A valine closes the chain of the bacterial small ribosomal subunit protein uS17, and in the starting antibody Fv it sits between the VH and VL domains. All structures here are predicted, and each effect comes from comparing computed interfaces, with nothing measured.

Target: MATTTTTNTEDKVKPKREEMGIVLSNKMQKTIVVKLDRRIRHAKYGKFITKTKKVKAHDEENTAAIGDLVLLVATKPLSKDKRYALKTVVRKASGV

Starting Fv: VH: QVQLVQSGGEVKKPGASVKVSCKASGYTDDFYGFSWVRQAPGQGLEWMGWINSKIDMAKYAQKVQGRVSMTIDTHTSTANMELRSLRSDDTAVYYCAKYVEGIDSSGRPTFKPVWGQGTTVTVSS VL: DVVMTQSPLSLPVTLGQPASISCRSSQSLLLSNGNTELSWFQQRPGQSPRRLIYKVSNRDSGVPDRFSGSGSGTDFTLKISRVEAEDVGVYYCMQESHDPVTFGGGTKVEIK

Backbone model:
Amino acid sequence: MATTTTTNTEDKVKPKREEMGIVLSNKMQKTIVVKLDRRIRHAKYGKFITKTKKVKAHDEENTAAIGDLVLLVATKPLSKDKRYALKTVVRKASGV
Amino acid sequence: QVQLVQSGGEVKKPGASVKVSCKASGYTDDFYGFSWVRQAPGQGLEWMGWINSKIDMAKYAQKVQGRVSMTIDTHTSTANMELRSLRSDDTAVYYCAKYVEGIDSSGRPTFKPVWGQGTTVTVSS
Amino acid sequence: DVVMTQSPLSLPVTLGQPASISCRSSQSLLLSNGNTELSWFQQRPGQSPRRLIYKVSNRDSGVPDRFSGSGSGTDFTLKISRVEAEDVGVYYCMQESHDPVTFGGGTKVEIK
């Protein structure tokens, strides 16, 4: 008797969206402004292009600094403009 | 494959300025973040600052704050560091460094720093 | 600023033998998010620095597996399991958990 049948129910539960970007500001308490870039391949020209936007993200522990590369996860709205939270600092701004 | 090639060494007098350039050669579609580190003769490494043109920001070490400017020319793939009001204790080898995005031999994404060959700046009267 | 203290300052080693380099920080490098931004660099004679290890224990690609990093909090160690002639040089720890980035004073590894 099969006791565990994984019926693609995970297909109905979408994973939280993750975005990678560079911290532009960390002056507000528990809030960072992140410049998101996506490298997408242009369908017509076949080369990568970059699309950018700025988002606010929650940084509960104030751990991210300006210039850090961060991974954000989408959340339910935490404020009017804050719909992301900091998941991790991928690399520090130093670049060394 | 990406290489950072720095400008040649310089001899300067106290009070002068020096500009060290750092050109990325090879593939460079991620050309917006650089760090500068210097090393006085016989001494250890000292971080000077970073610049990131994607966010149009730079941060400088307190010791050189006010005397240093860093820029990136994305058209020529060149980072520049200018140090003004030179003193004898600015005598050092100046290195540029940047992260290069890639995939390691296991197929995982990596971010590995690449360093320039160094530029010797000698400040003497 | 976080002071990074390395020991020993000079480490003469015999080829094929293990070597161990210590790095101590003046404050914990463990961040509240669980990350510890401690790296190890190698500078061979006449060459620019090269990163070996990042986030305490992760080897960069192309770094031989005889190099390993360990530690937590304020105490960190770089080990070379079997020293080879090409391992001669100065080794630096570096922290970027706290601003500004700071380096240790270096440990010179040489063959005796």
């Amino acid at each position: 008797m099969a006791t565990t049948t994984t019926t693609n129910t995970e297909d109905k539960v979408k994973p939280k969206r993750e975005e990678m970007g560079i911290v532009l500001s960390n002056k507000m308490q528990k809030t960072i402004v992140v410049k998101l870039d996506r490298r997408i391949r242009h369908a017509k020209y076949g080369k990568f292009i970059t699309k950018t936007k700025k988002v606010k993200a929650h940084d509960e522990e104030n751990t991210a600094a300006i210039g850090d590369l961060v991974l954000l996860v989408a959340t339910k709205p935490l404020s009017k403009d804050k719909r992301y939270a900091l998941k991790t600092v991928v690399r520090k701004a130093s670049g060394v | 494959q990406v290489q950072l090639v720095q400008s040649g060494g310089e001899v300067k007098k106290p009070g002068a300025s020096v500009k060290v350039s750092c050109k990325a050669s090879g593939y460079t579609d991620d050309f917006y973040g650089f760090s500068w580190v210097r090393q006085a003769p016989g001494q250890g490494l000292e971080w000077m600052g970073w610049i990131n043109s994607k966010i149009d920001m730079a941060k400088y070490a307190q010791k050189v704050q006010g005397r240093v400017s860093m820029t990136i020319d994305t058209h020529t793939s060149t980072a520049n560091m200018e140090l003004r009001s030179l003193r004898s204790d600015d005598t050092a080898v100046y290195y540029c460094a940047k992260y290069v995005e890639g995939i390691d031999s296991s197929g995982r994404p990596t971010f590995k720093p690449v360093w320039g060959q160094g530029t010797t700046v000698t400040v003497s009267s | 600023d976080v002071v990074m203290t390395q020991s020993p300052l000079s480490l003469p080693v015999t080829l094929g033998q293990p070597a161990s380099i210590s790095c101590r920080s003046s404050q914990s490098l463990l961040l509240s998010n669980g990350n510890t931004e401690l790296s190890w660099f190698q500078q061979r004679p006449g060459q620019s620095p090269r990163r070996l290890i990042y986030k305490v224990s992760n080897r960069d690609s192309g770094v031989p597996d005889r190099f390993s990093g360990s530690g937590s909090g304020t105490d960190f160690t770089l080990k070379i399991s079997r020293v080879e002639a090409e391992d001669v040089g100065v080794y630096y720890c570096m922290q970027e958990s706290h601003d500004p980035v700071t380096f240790g004073g270096g440990t010179k590894v040489e063959i005796k």

Numbering is sequential along each chain. Binder residues are marked VH or VL, and unmarked residues belong to the target. The terminal Val96 lies among VH Tyr99, VH Pro113, VH Trp115, VL Phe41 and VL Met94. Just before it, Ser94 hydrogen-bonds to VH Ser35 and VL Glu96. CDR-H2 covers a hydrophobic patch around Ile22, Leu24 and Ile66, while VH Phe111 in CDR-H3 rests on Leu69, Val90 and Arg91. Each variant is compared with the best design so far, called the parent sequence.

VH S35L/Y99H/P113I scores below the parent sequence. All three positions line the target's tail: VH Ser35 bonds to the Ser94 backbone, VH Tyr99 lies against Arg91, Gly95 and Val96, and VH Pro113 meets Val96. Bulkier aliphatic groups may crowd the tail, but the variant has no reliable pose to confirm this.

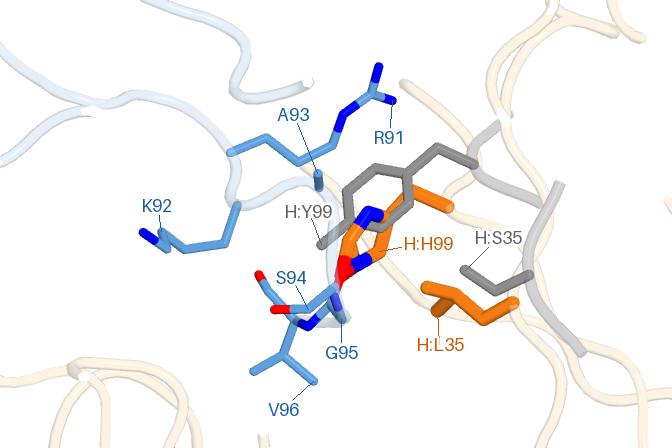
VH Y99H and VH S35L beside Arg91 to Val96, with old side chains gray, new ones orange and target residues blue. The close-ups each come from a single predicted structure, whose polar contacts are dashed; a bond that most other predictions lack is treated as absent in the text.

VH I55D/E101K with VL E37Y gives a large predicted loss. In the parent, VH Ile55 covers Ile22 and Leu24, VL Glu37 lies against Lys92, and VH Glu101 has no steady partner. Putting a charge on the hydrophobic patch or removing acids near a basic surface could each be costly, though the new contacts are uncertain.

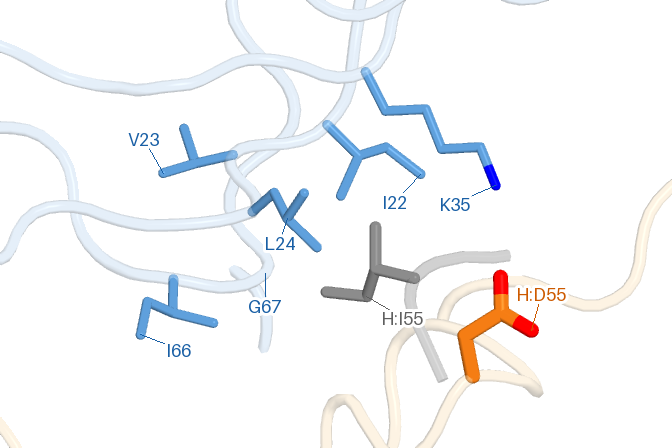
VH I55D laid onto the parent pose near Ile22, Leu24 and Ile66.

With VH Y99L/F111H and VL E96H, the modelled interaction is about unchanged, and the parent stays. VH Leu99 keeps the tyrosine's partners, and VL His96 preserves both the Lys92 contact and the Ser94 hydrogen bond. VH His111 holds Arg91 but releases Leu69 and Val90. The set is tolerated, although opposing effects may cancel.

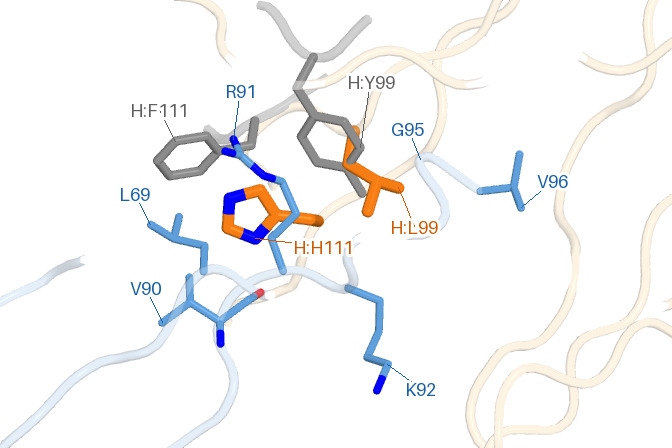
VH Y99L/F111H with Leu69, Val90, Arg91 and Val96.

VH E101Q alone scores far below the parent sequence, and the complex cannot be placed with confidence. This CDR-H3 glutamate has no steady target contact in the parent, so contacts do not explain the loss. Glutamine is similar in size but neutral, which suggests that the negative charge matters.

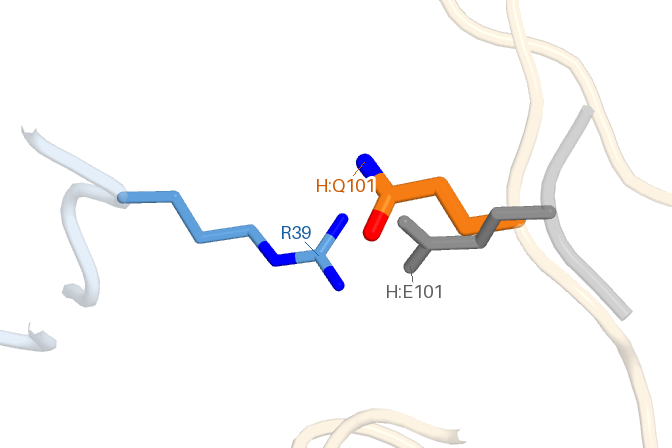
VH E101Q laid onto the parent pose near Arg39.

For VH S35Y/M57E, the modelled interaction gets much weaker. The changes remove the small hydroxyl bonded to the Ser94 backbone and the methionine resting on Ile66. Tyrosine may be too large beside the tail, and glutamate is a poor partner for isoleucine. No dependable pose emerges to separate these possibilities.

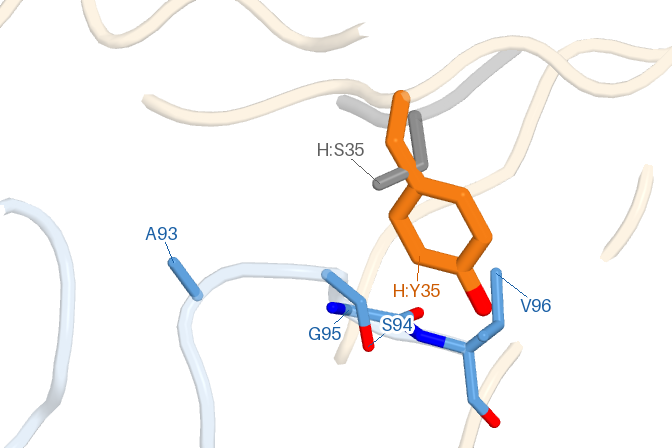
VH S35Y overlaid on the parent pose beside Ala93 to Val96.

VH A97L brings a predicted loss. At the base of CDR-H3, both alanine and leucine only graze Gly95 and Val96, and the variant loses the contact between VH Pro113 and Val96. The extra bulk seems to disturb the valine's pocket without adding useful packing.

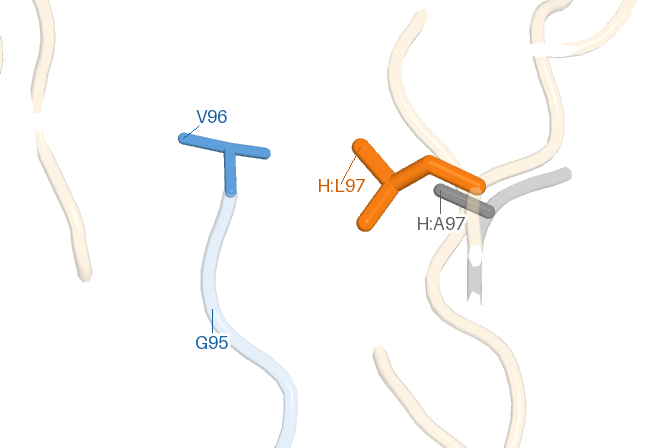
VH A97L next to Gly95 and Val96.

VH P113S with VL N35L/K55M scores far below the parent. VH Pro113 is part of the Val96 pocket, whereas VL Asn35 and VL Lys55 only brush Thr88 and Val89, respectively. Replacing the proline ring with a polar side chain is a plausible cause, but the changes come together and the resulting pose is uncertain.

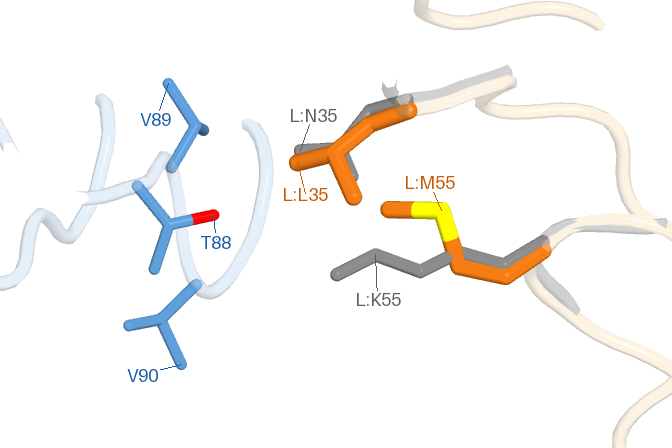
VL N35L/K55M laid onto the parent pose near Thr88, Val89 and Val90.

A large predicted loss follows VH S35Y with VL S32R. In the parent, the VH serine bonds to the Ser94 backbone and the VL serine lies against Glu61. Arginine could in principle pair with that glutamate, but no reliable pose shows it. Both variants carrying VH Tyr35 fare badly, consistent with crowding, though neither isolates it.

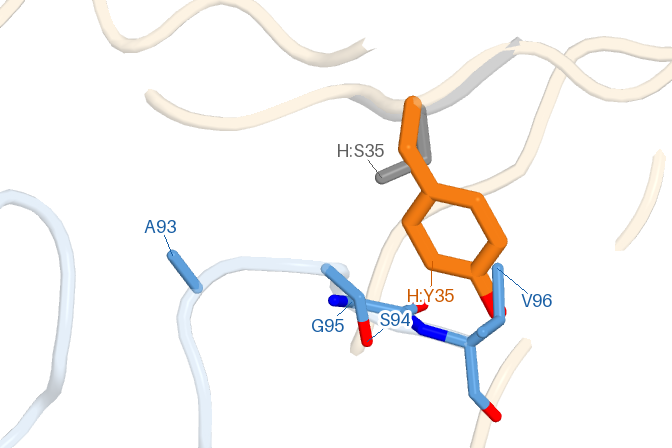
VH S35Y overlaid on the parent pose near Ser94, Gly95 and Val96.

VL S32D makes the modelled interaction much weaker. This change in CDR-L1 puts a carboxylate where serine meets Glu61. Repulsion between the acids is the likely reason, an inference from the parent because the variant's own placement is unresolved.

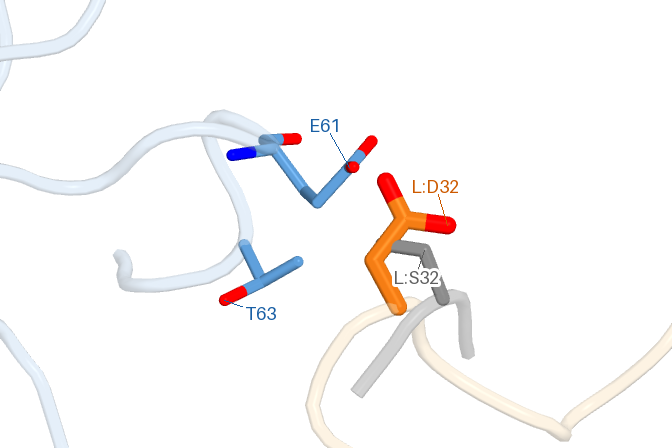
VL S32D laid onto the parent pose beside Glu61 and Thr63.

VH N52V/Y99I scores below the parent sequence. VH Val52 skims Ile22 much as the asparagine does, while VH Ile99 keeps Arg91 but loses Gly95 and Val96. VH Lys54 also gives up its backbone hydrogen bond to Lys35 and its packing against Asp37. A new bond from VL Lys55 to the Val89 backbone apparently does not compensate.

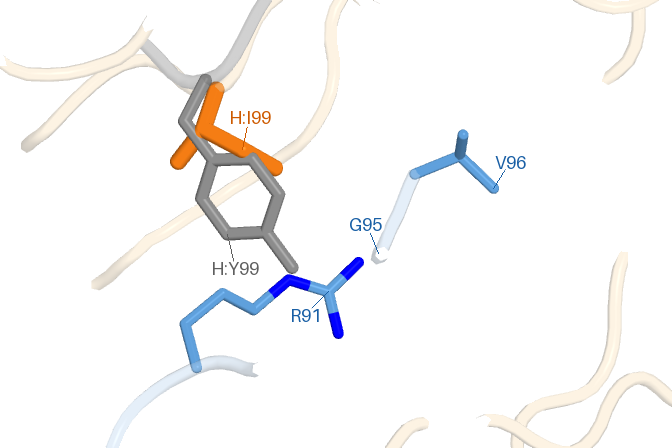
VH Y99I with Arg91, Gly95 and Val96.

VH Y32R produces a large predicted loss. The CDR-H1 tyrosine has no steady target contact in the parent, and the variant has no trustworthy pose, so contacts leave this unexplained. A positive charge near Arg91 may be unfavorable, or the ring may help shape the loop.

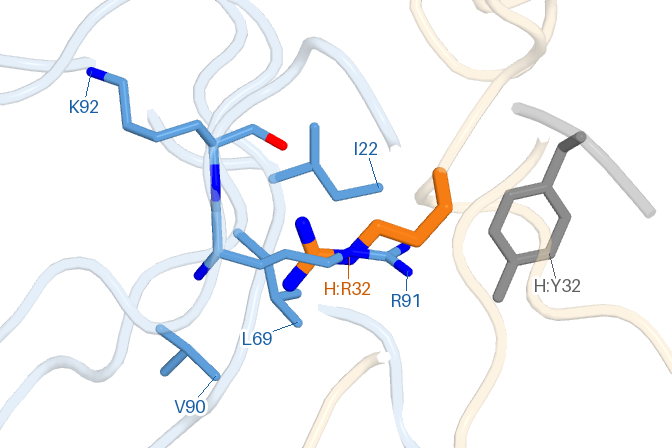
VH Y32R overlaid on the parent pose near Ile22, Leu69 and Arg91.

With VH N52F, the modelled interaction gets weaker. The ring reaches Ile22 and Arg91, where asparagine only grazes Ile22. VH Phe31 also gains Asp37 and VH Tyr32 gains Leu69, but packing is lost between VH Phe111 and Arg91 and between VH Lys54 and Asp37. The new contacts may come at the expense of better ones.

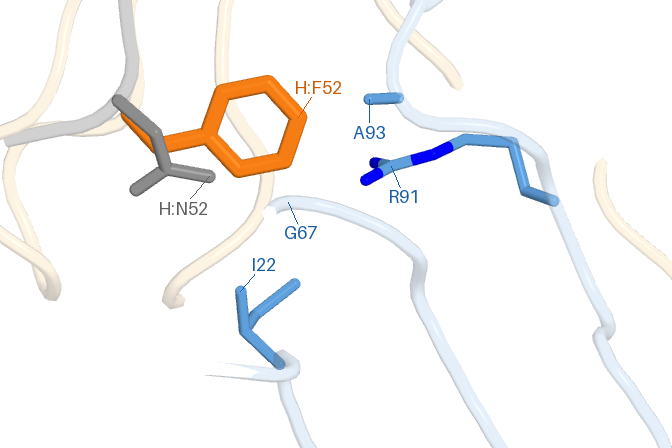
VH N52F among Ile22, Gly67, Arg91 and Ala93.

VL V101L scores about level with the parent and is not kept. Either side chain at this CDR-L3 position rests on Ser94. VH Trp50 gains contact with Ser94 while VH Lys54 loses its packing against Asp37, so the slightly larger group appears to fit without net benefit.

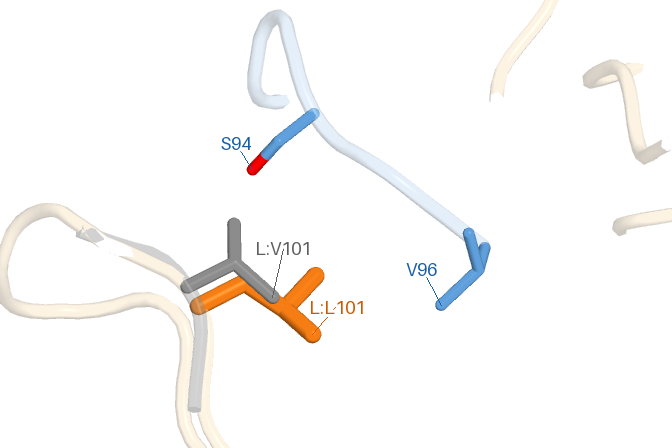
VL V101L beside Ser94 and Val96.

VH Y99S gives a predicted gain and becomes the parent sequence. The tyrosine spans Arg91, Gly95 and Val96, whereas serine touches only Gly95. Elsewhere, VL Arg51 now hydrogen-bonds to the Val96 backbone and VH Trp50 meets Ser94, though VH Lys54 loses packing against Asp37. A small side chain may let the tail settle more favorably between the domains. The histidine, leucine and isoleucine tried here are all larger, but each comes with other changes.

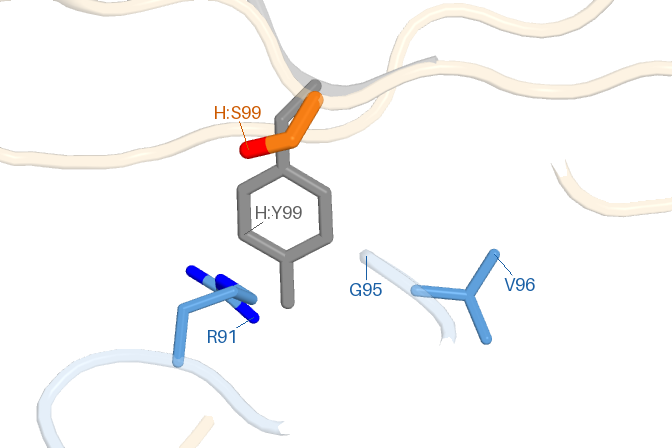
VH Y99S with Arg91, Gly95 and Val96.

VH K54I/E101D scores above this new parent, and both changes are carried forward. VH Ile54 gives up the lysine's salt bridge to Asp37 but keeps Ile22 and the backbone hydrogen bond to Lys35, and adds packing against Lys35, Asp37, Arg39 and Ile40. Charged residues have carbon stems that an aliphatic group can cover. VH Glu101, which by now pairs with Arg39 in the parent, becomes a shorter acid that lies against His42 and bonds to the Ala43 backbone. VH Ser99 also gains Arg91. Either change, or both, could account for the gain.

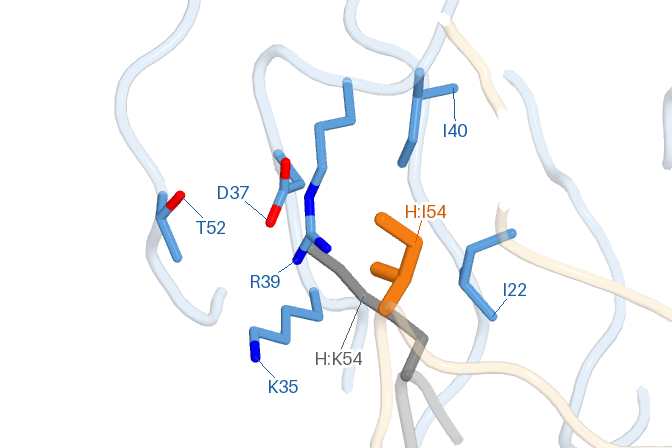
VH K54I among Ile22, Lys35, Asp37, Arg39 and Ile40.

VH I54L with VL L31G/E96S brings a predicted loss, and the pose shifts. VH Leu54 keeps Ile22, Lys35 and Asp37 but no longer reaches Arg39 or Ile40. VL Ser96 still meets Lys92 but lacks the glutamate's hydrogen bond to Ser94, although VL Val101 gains contact there. VL position 31 has no steady partner before or after. Both the altered branching and the missing bond may contribute.

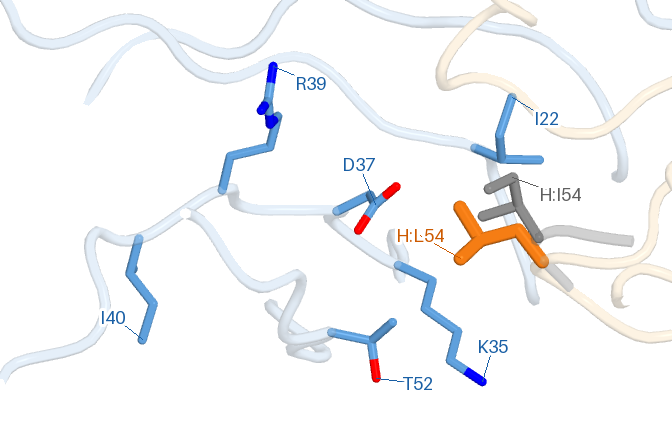
VH I54L among Ile22, Lys35, Asp37, Arg39 and Ile40.

For VH G33L/F34I with VL E37D, the modelled interaction gets stronger, and all three changes enter the parent sequence. VH Leu33 lightly touches Arg91 and Ala93 to Gly95, where glycine has no steady contact. VH position 34 stays out of contact, and VL Asp37 keeps Lys92. VL Glu96 gains a bond to the Ala93 backbone, while VH Ser99 loses Arg91 and VH Trp115 loses Val96. The tail may be seated a little differently, but the contacts single out no cause.

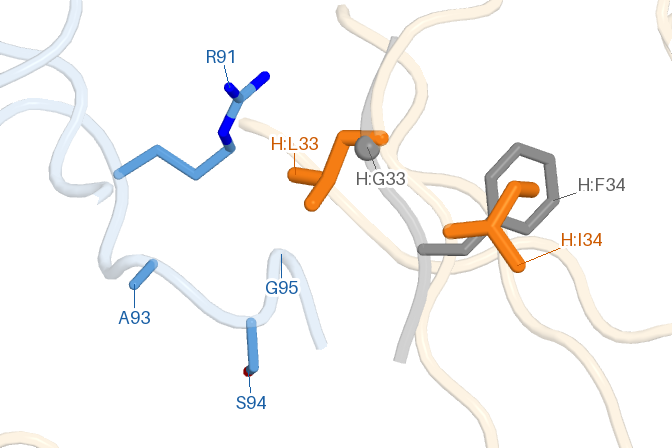
VH G33L/F34I near Arg91, Ala93, Ser94 and Gly95.

VH L33D/D101F/P113N scores far below the parent sequence. VH Asp33 forms a salt bridge with Arg91, but VH Tyr32 loses its packing and hydrogen bond to that arginine. VH Phe101 trades His42 and Ala43 for Met20, VH Asn113 only skims Val96, and the salt bridge from VH Asp29 to Arg41 disappears. New contacts from VH Ser35 to Gly95 and Val96, and from VL Lys55 to the Val89 backbone, seem insufficient to offset these losses.

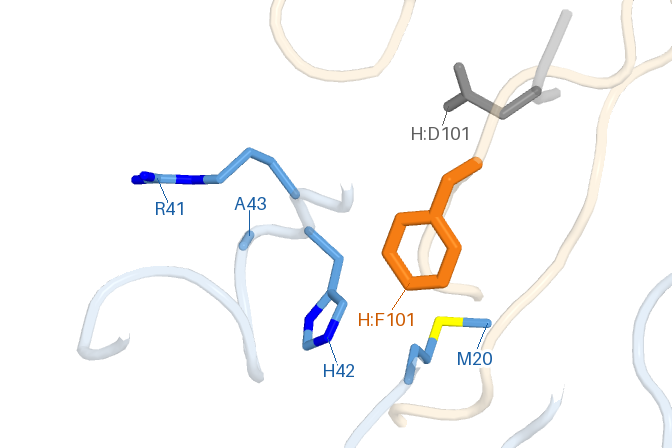
VH D101F with Met20, Arg41, His42 and Ala43.

The best design overall carries VH G33L/F34I/K54I/Y99S/E101D and VL E37D. It scores far above the starting Fv, and its interface is predicted with confidence.

Final Fv: VH: QVQLVQSGGEVKKPGASVKVSCKASGYTDDFYLISWVRQAPGQGLEWMGWINSIIDMAKYAQKVQGRVSMTIDTHTSTANMELRSLRSDDTAVYYCAKSVDGIDSSGRPTFKPVWGQGTTVTVSS VL: DVVMTQSPLSLPVTLGQPASISCRSSQSLLLSNGNTDLSWFQQRPGQSPRRLIYKVSNRDSGVPDRFSGSGSGTDFTLKISRVEAEDVGVYYCMQESHDPVTFGGGTKVEIK

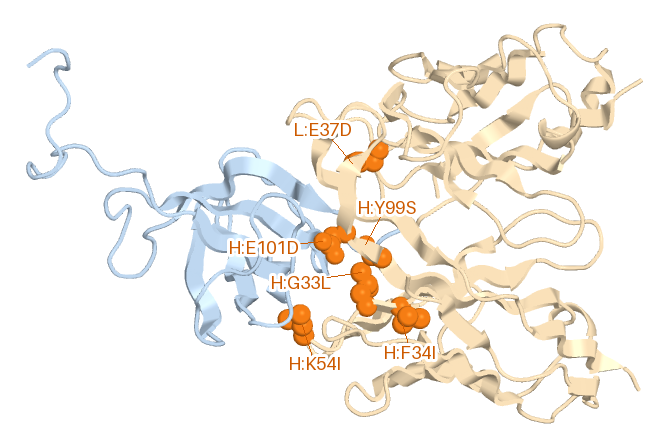
The whole final complex, with the target pale blue, the binder pale orange and side chains that differ from the start as orange spheres.

The predictions favor a binder that encloses the target's tail without crowding it. Val96 sits against the nonpolar side chains of VH Pro113, VL Phe41 and VL Met94, with VL Arg51 bonding to its backbone. VH Ser35 and VL Glu96 supply hydrogen bonds around Ser94, and VL Asp37 and VL Glu96 flank Lys92. A small serine at VH 99 is the only gain isolated by a single change.

Beyond the tail, the models favor hydrophobic cover from CDR-H2: VH Trp50 and VH Met57 on Ile66, VH Ile55 on Ile22 and Leu24, and a beta-branched VH Ile54 reaching Arg39 and Ile40. The aromatic VH Tyr32 and VH Phe111 flank Arg91, and the acidic VH Asp29 and VH Asp101 meet the basic loop around Arg41 and His42.

Every variant that removes the acid at VH 101 shows a large predicted loss, as do arginine at VH 32 and aspartate at VL 32, beside Glu61. The predictions also disfavor leucine at VH 97 and phenylalanine at VH 52. Bulk at VH 35, an acid at VH 55 and replacement of VH Pro113 look unfavorable too, although that evidence comes only from combined changes.